Q: Which surface of the target does the binder cover?

A: The site is a patch of strands, a cysteine-bearing loop and part of a helix on a YgiT-type zinc finger domain-containing protein from unclassified Spirochaetota. All structures and outcomes here are computed, with none measured by experiment.

Q: The target sequence is: MNIKQCPLCHNEVILGTALFSAELGEGVLIVKNVPATICPVCGEKWFDHETMIKLEAVADNARSRHALIEVVAFDAA

The starting nanobody, numbered sequentially along its chain, is: DVQLVESGGGLVQAGGSLGLSCAASGTISSTNIMGWYRQAPGKQREMVATSNHRGLTYYADSAKGRFTISRDNAKNTVYLQMNSLKPEDTAVYYCNYVPRFGYYYYDDYWGQGTQVTVSS

Computed backbone of the complex, before any changes:
């Protein structure tokens, strides 16, 4: 992620981790420790394309298993 | 995939006005940030104005009071009305789109740019 300032409030952003949550139809997925760019003022979070692809893969796997509740840690590798 | 097409650039005399538009097409999220950035020769790209899908706007100091960003969400289009133009506003103006899916923003997209030249 190449942004240095939040496009909404213009304050400097930080690199960190965030919790990703999504509904999977019948279930809920929570992925912990997801790398993110974060605005510390407005709290908005950005995920880059590679991270999005990995999150989609985790979600697809959980959905195919009909998981009701799935909590996993993000795999940066 | 998202495509952004800017239009409305051109040559204008100092003190004049110019309106830019940018239409987004493809897989467009209903929640997003769209904005205008500019880059003059030999300078880094800088933010001019941004607006989210709910109409919250932010302007660079150089644009406040002279430029107005607006949106037509039904057409996925963002506009920049530029008034009281100065030669230092001369730059390539780029449209930017930041998608939001769920509660999170993702990598942005950029248009090809439209040239604005303000003569003295």
């Amino acid at each position: 992620m190449n942004i240095k300032q939040c496009p909404l409030c213009h304050n400097e952003v930080i690199l960190g981790t965030a919790l990703f949550s999504a509904e999977l139809g019948e279930g809920v997925l929570i992925v912990k420790n997801v790398p993110a760019t974060i605005c510390p003022v407005c709290g908005e979070k950005w995920f880059d394309h590679e991270t999005m692809i990995k999150l989609e893969a985790v979600a697809d796997n959980a959905r195919s298993r009909h998981a009701l509740i799935e909590v996993v840690a993000f795999d940066a590798a | 995939d998202v495509q952004l097409v800017e239009s409305g650039g051109g040559l204008v005399q100092a003190g004049g006005s110019l309106g830019l538009s940018c239409a987004a097409s493809g897989t467009i999220s209903s929640t997003n940030i769209m904005g205008w950035y500019r880059q003059a020769p030999g300078k880094q790209r800088e933010m001019v104005a941004t607006s989210n899908h709910r109409g919250l706007t932010y302007y660079a100091d150089s644009a406040k009071g002279r430029f107005t960003i607006s949106r037509d969400n039904a057409k996925n289009t963002v506009y920049l009305q530029m008034n009281s133009l100065k030669p230092e506003d001369t730059a390539v103006y780029y449209c930017n789109y930041v998608p939001r899916f769920g509660y999170y923003y993702y990598d942005d997209y950029w248009g090809q740019g439209t040239q604005v030249t303000v003569s003295s």

What does D107E in the binder's CDR3 do?

A: Each design is compared with the best so far, the reference. For now that is the starting nanobody, which has no reliable placement on the target, so its contacts are unknown. Lengthening the acidic side chain leaves predicted affinity about the same.

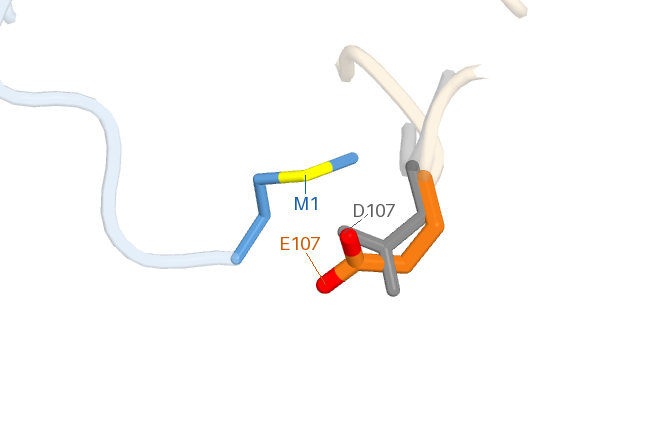
D107E near target M1, with the old side chain gray, the new one orange and target residues blue. The close-ups each come from a single predicted structure, whose polar contacts are dashed; the description keeps to bonds found in a majority of the models.

Q: And D107S, which removes the charge?

A: That is predicted to be harmless, though no help either.

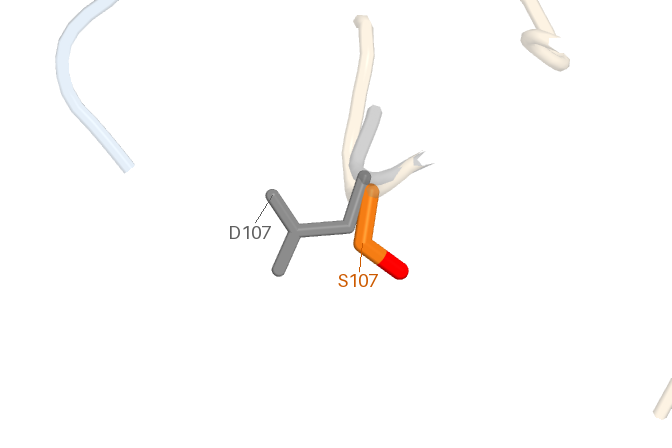
D107S, with no target residue near enough to draw.

Q: What about Y103R, also in CDR3?

A: Trading the aromatic ring for a positive charge makes little difference to this reference's predicted binding.

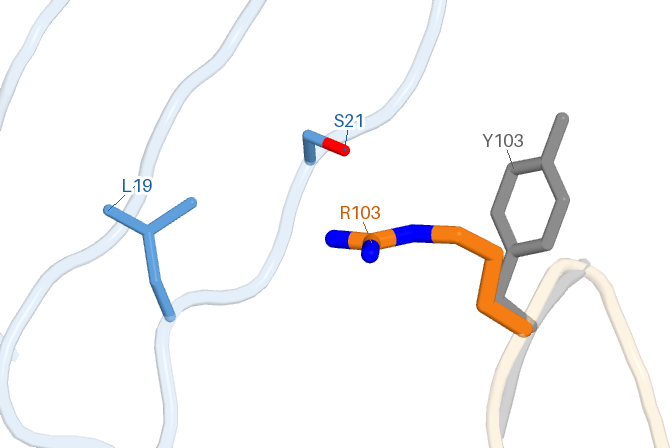
Y103R beside target L19 and S21.

Q: How does T50K in CDR2 fare?

A: The long, charged lysine brings neither a predicted gain nor a loss.

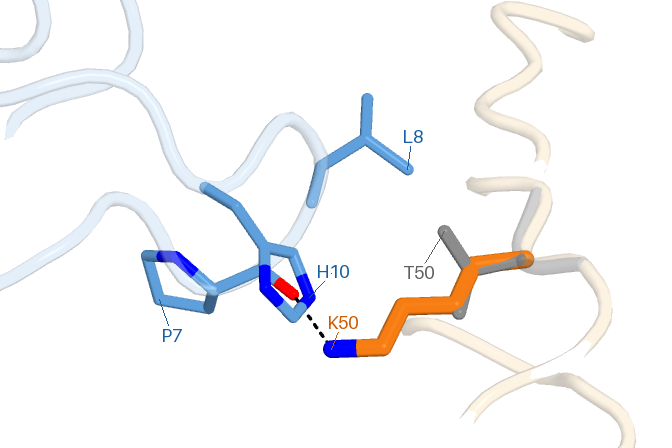
T50K with target P7, L8 and H10.

Q: And Y105T in CDR3?

A: Replacing the ring with a small polar group is computed to be about neutral, so the start remains the reference. None of the designs so far has a dependable pose to interpret.

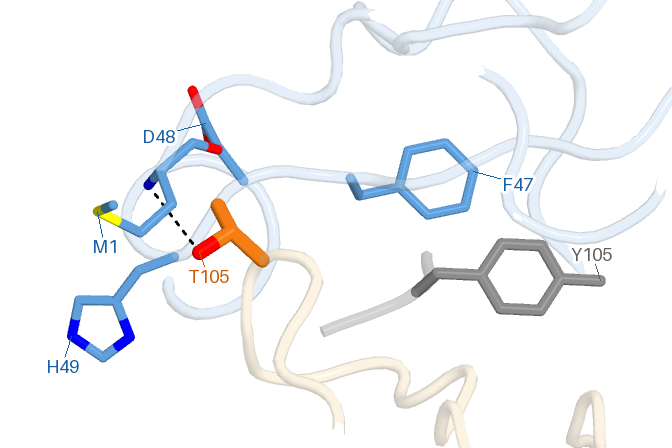
Y105T with target M1, F47, D48 and H49.

Q: What happens with L56R in CDR2?

A: The leucine's contacts are likewise unknown. This design is predicted to bind more tightly and becomes the reference. R56 hydrogen-bonds to the backbone of target C42. Leucine's side chain cannot do that, so the arginine may supply an anchor that helps settle the pose.

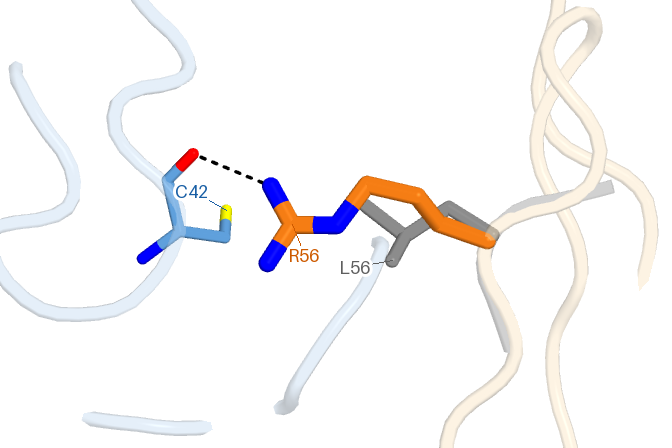
L56R beside target C42.

Q: With R56 carried forward, what does Y58L do?

A: Y58, in CDR2, rests against target L8, C9 and C42. The swap brings a large predicted gain and joins the reference. L58 sits against target L8, C9 and H10, and the pose shifts. Binder R56 now touches target L8 and hydrogen-bonds to its backbone, while binder T50 moves its hydrogen bond from the backbone of L8 to that of P7.

Binder Y37 loses contact with target H10, and binder Y103 loses a backbone hydrogen bond with target F47. The smaller, still hydrophobic leucine probably lets CDR2 fit the target loop better, though the benefit may come from the whole rearrangement.

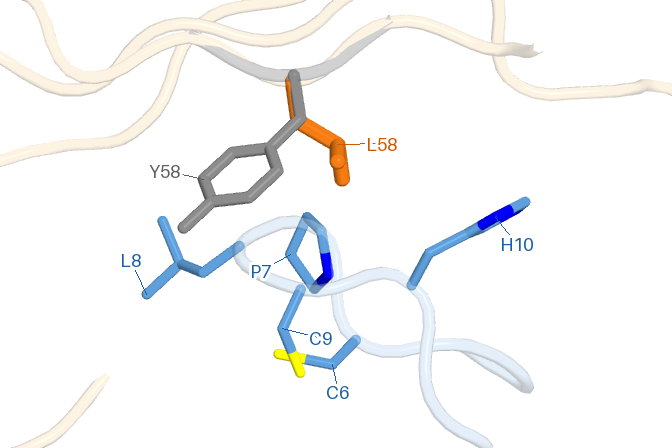
Y58L with the target loop from C6 to H10, the old binder overlaid on the new pose.

Q: What about D107H on this reference?

A: D107 lies against target D48 and H49, hydrogen-bonds to the H49 backbone and pairs its own backbone with that of target F47. Predicted affinity is lower with histidine. It keeps the F47 pairing and still touches H49, but loses the D48 contact and the H49 hydrogen bond. Aspartate is well suited to accepting a bond from the backbone at the start of a helix, which may be its role here.

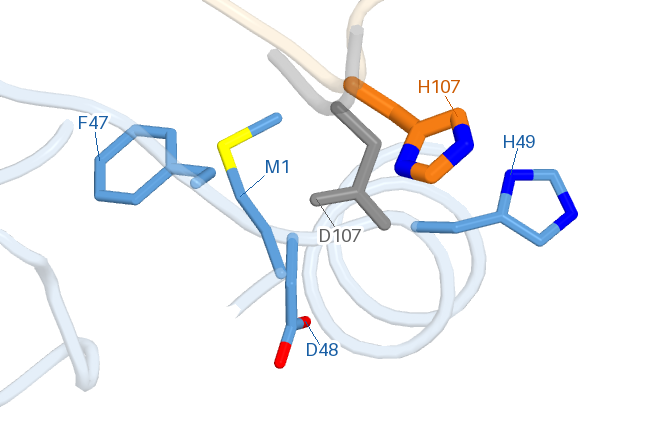
D107H with target M1, F47, D48 and H49.

Q: And Y105L?

A: Y105 contacts target L8, E44 and W46, and its backbone hydrogen-bonds to those of K45 and F47. The design is predicted to bind far more weakly and can no longer be placed reliably. The ring likely bridges the target's loop and strand in a way leucine cannot. Y105T may have looked neutral because the start had no settled interface to lose.

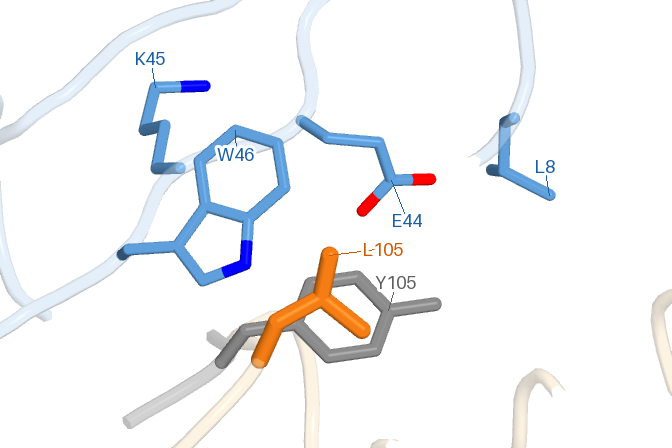
Y105L with target L8, E44, K45 and W46.

Q: How does its neighbor respond to Y104Q?

A: Y104 lies against target F20, K45 and F47, and hydrogen-bonds to the backbones of L19 and S21 and to the S21 side chain. The swap is computed to be strongly unfavorable. Glutamine retains those packing partners and the S21 backbone bond, but loses the other hydrogen bonds. It probably lacks the reach and flat surface that let tyrosine do both jobs.

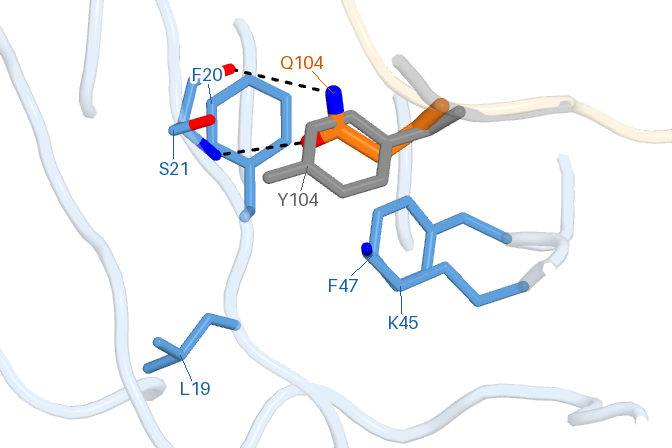
Y104Q with target L19, F20, S21, K45 and F47.

Q: Back in CDR2, what does L58T do?

A: L58 covers target L8, C9 and H10. Threonine causes a large predicted loss, and the pose becomes uncertain. With tyrosine also behind leucine, this spot seems to suit a medium-sized hydrophobic side chain, and threonine may be too short and polar.

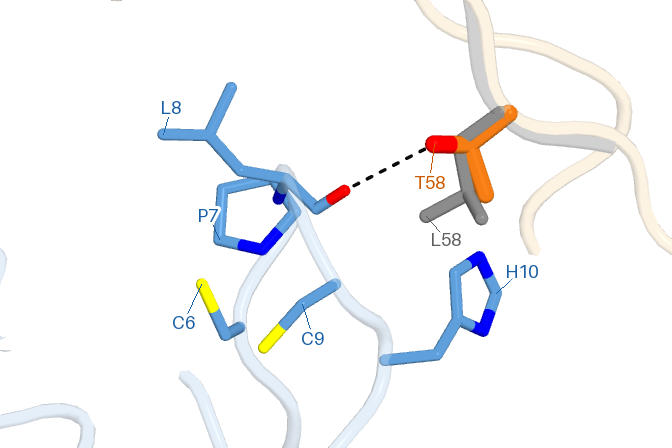
L58T with target C6, P7, L8, C9 and H10.

Q: And N52I, in the same loop?

A: N52 only grazes target L8. Predicted affinity is much lower after the swap. I52 does press against L8, but binder R56 and L58 stop packing there, and binder Y104 loses its contact with target K45. The isoleucine seems to gain its contact by displacing more useful ones.

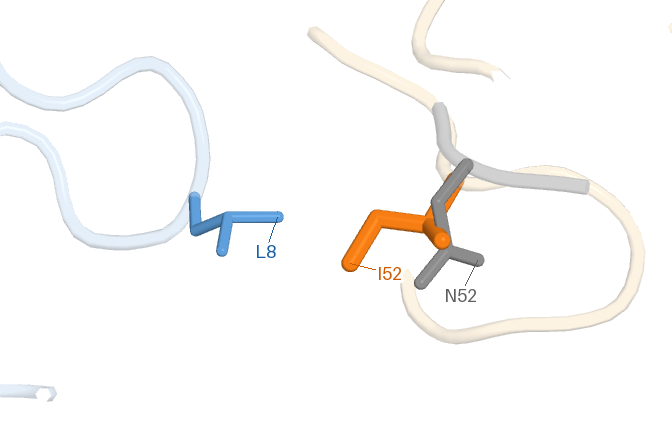
N52I beside target L8.

Q: What does Y103R do on the present reference?

A: Y103 now makes only glancing contact with target E44. The swap is predicted to be helpful and is carried forward with R56 and L58. R103 just brushes target S21 and E44, so direct contacts do not explain the gain, though a positive charge near E44 might contribute. The same swap is neutral in the starting nanobody, which suggests that its value depends on the rest of the interface.

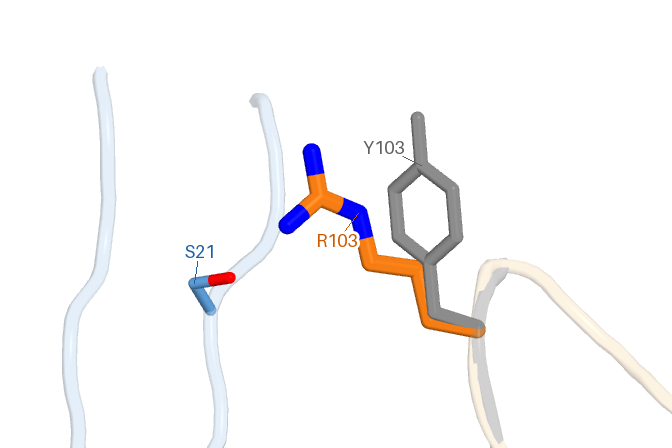
Y103R beside target S21.

Q: What about V98T in CDR3?

A: V98 lightly touches target W46. The swap is predicted to be very harmful, yet threonine makes the same faint contact. The interface offers no clear reason, although a hydroxyl in place of a methyl might disturb the shape of CDR3.

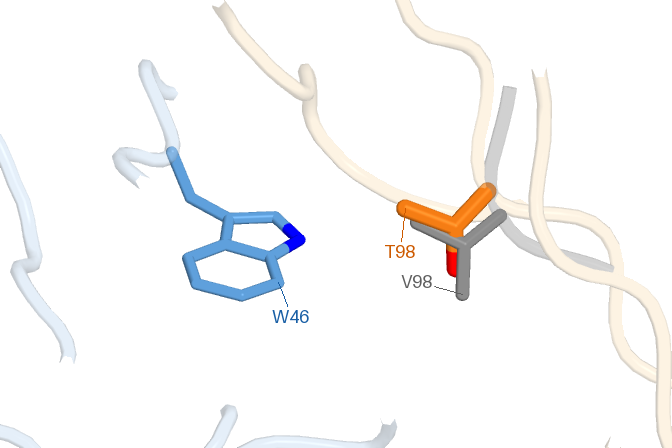
V98T beside target W46.

Q: And D108Y, further along CDR3?

A: D108 has no consistent contact with the target. The design is predicted to bind much more weakly, with no trustworthy pose. No lost contact of the aspartate accounts for this. It may support the loop's conformation, or tyrosine may be too bulky.

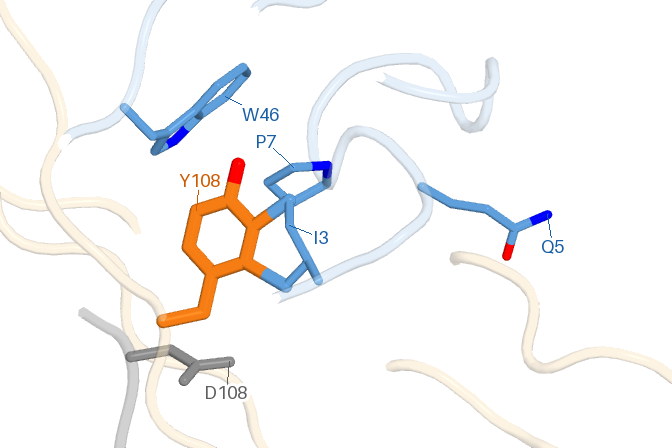
D108Y with target I3, Q5, P7 and W46.

Q: How does D107N fare?

A: In this reference, D107 touches target D48 and hydrogen-bonds to the backbone of H49. The result is a large predicted loss, and the binder's placement becomes unclear. Asparagine is nearly the same size but neutral, so the negative charge probably matters.

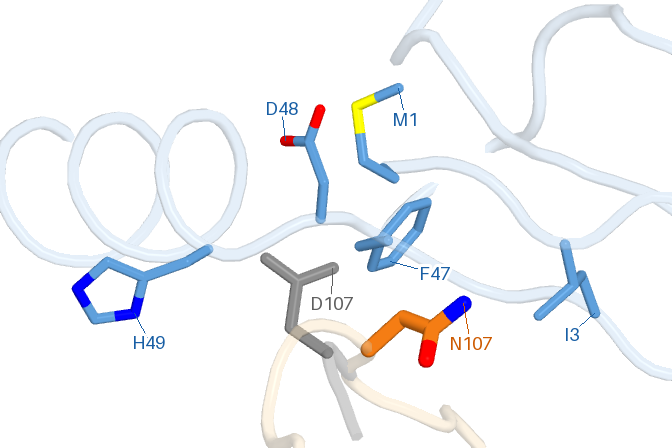
D107N with target M1, I3, F47, D48 and H49.

Q: And D107G?

A: This removes the side chain from the same spot by target D48 and H49, and is computed to be highly unfavorable. Glycine makes a backbone hydrogen bond with target F47 but keeps neither of the aspartate's contacts, and it may also loosen the loop. As with Y105T, the neutral results for D107E and D107S probably reflect the unsettled starting pose.

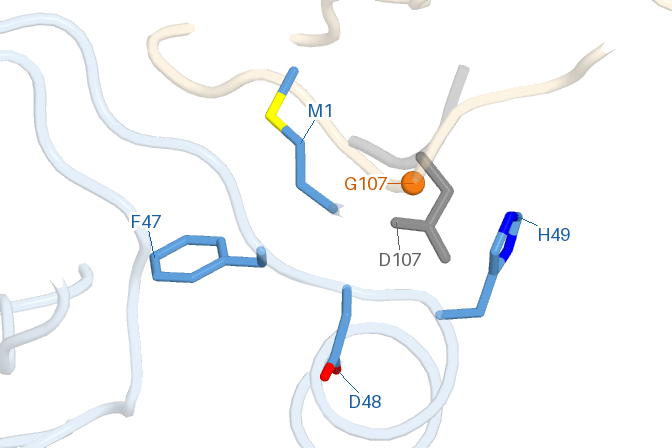
D107G with target M1, F47, D48 and H49.

Q: What does Y104I do?

A: Y104 still rests on target F20, K45 and F47 and bonds to the backbones of L19 and S21. Predicted affinity is far lower with isoleucine. It contacts target K45, W46 and F47, but gives up F20 and the hydrogen bonds. Together with Y104Q, this suggests that neither polarity nor hydrophobic bulk alone replaces tyrosine.

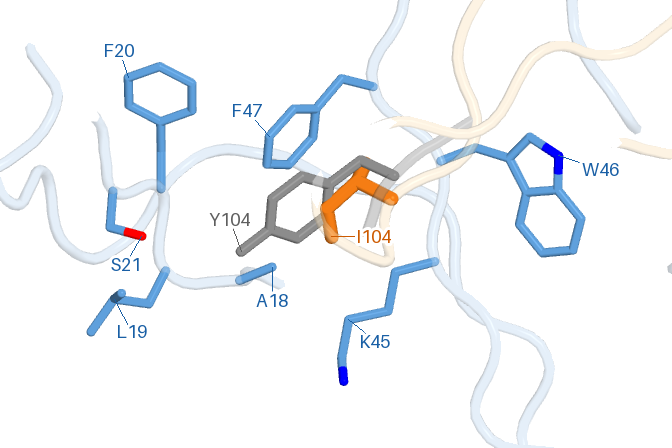
Y104I with target L19, F20, S21, K45, W46 and F47.

Q: Which design comes out best overall?

A: The one carrying L56R, Y58L and Y103R. It is predicted to bind far more tightly than the start, with moderate confidence in the modelled interface. Its sequence is: DVQLVESGGGLVQAGGSLGLSCAASGTISSTNIMGWYRQAPGKQREMVATSNHRGRTLYADSAKGRFTISRDNAKNTVYLQMNSLKPEDTAVYYCNYVPRFGRYYYDDYWGQGTQVTVSS

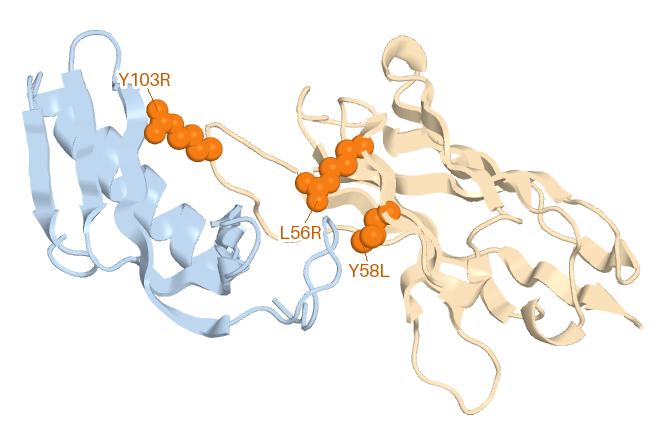
The final complex, with the target pale blue, the binder pale orange and the side chains changed from the start as orange spheres.

Q: What does this target want from a binder?

A: The predictions favor a grip on two neighboring areas. At the target's loop from P7 to H10, they favor a medium-sized hydrophobic residue at binder position 58 and a long hydrogen-bond donor, arginine, at 56. Binder I33, M47 and T50 also contact this loop.

Along the target's strands and helix, they favor a CDR3 with tyrosine at 104 for both packing and hydrogen bonds, tyrosine at 105 to span loop and strand, and aspartate at 107 to meet the backbone of target H49. Arginine is preferred to tyrosine at 103 once the pose is established. Binder R100 forms a salt bridge with target E44, and binder Y106 lies against target F47 and M52, though no swap tests either.

The predictions argue against replacing binder Y104, Y105 or D107, putting a small polar residue at 58, or crowding target L8 from position 52. They also favor keeping binder V98 and D108, even though these make little or no contact with the target.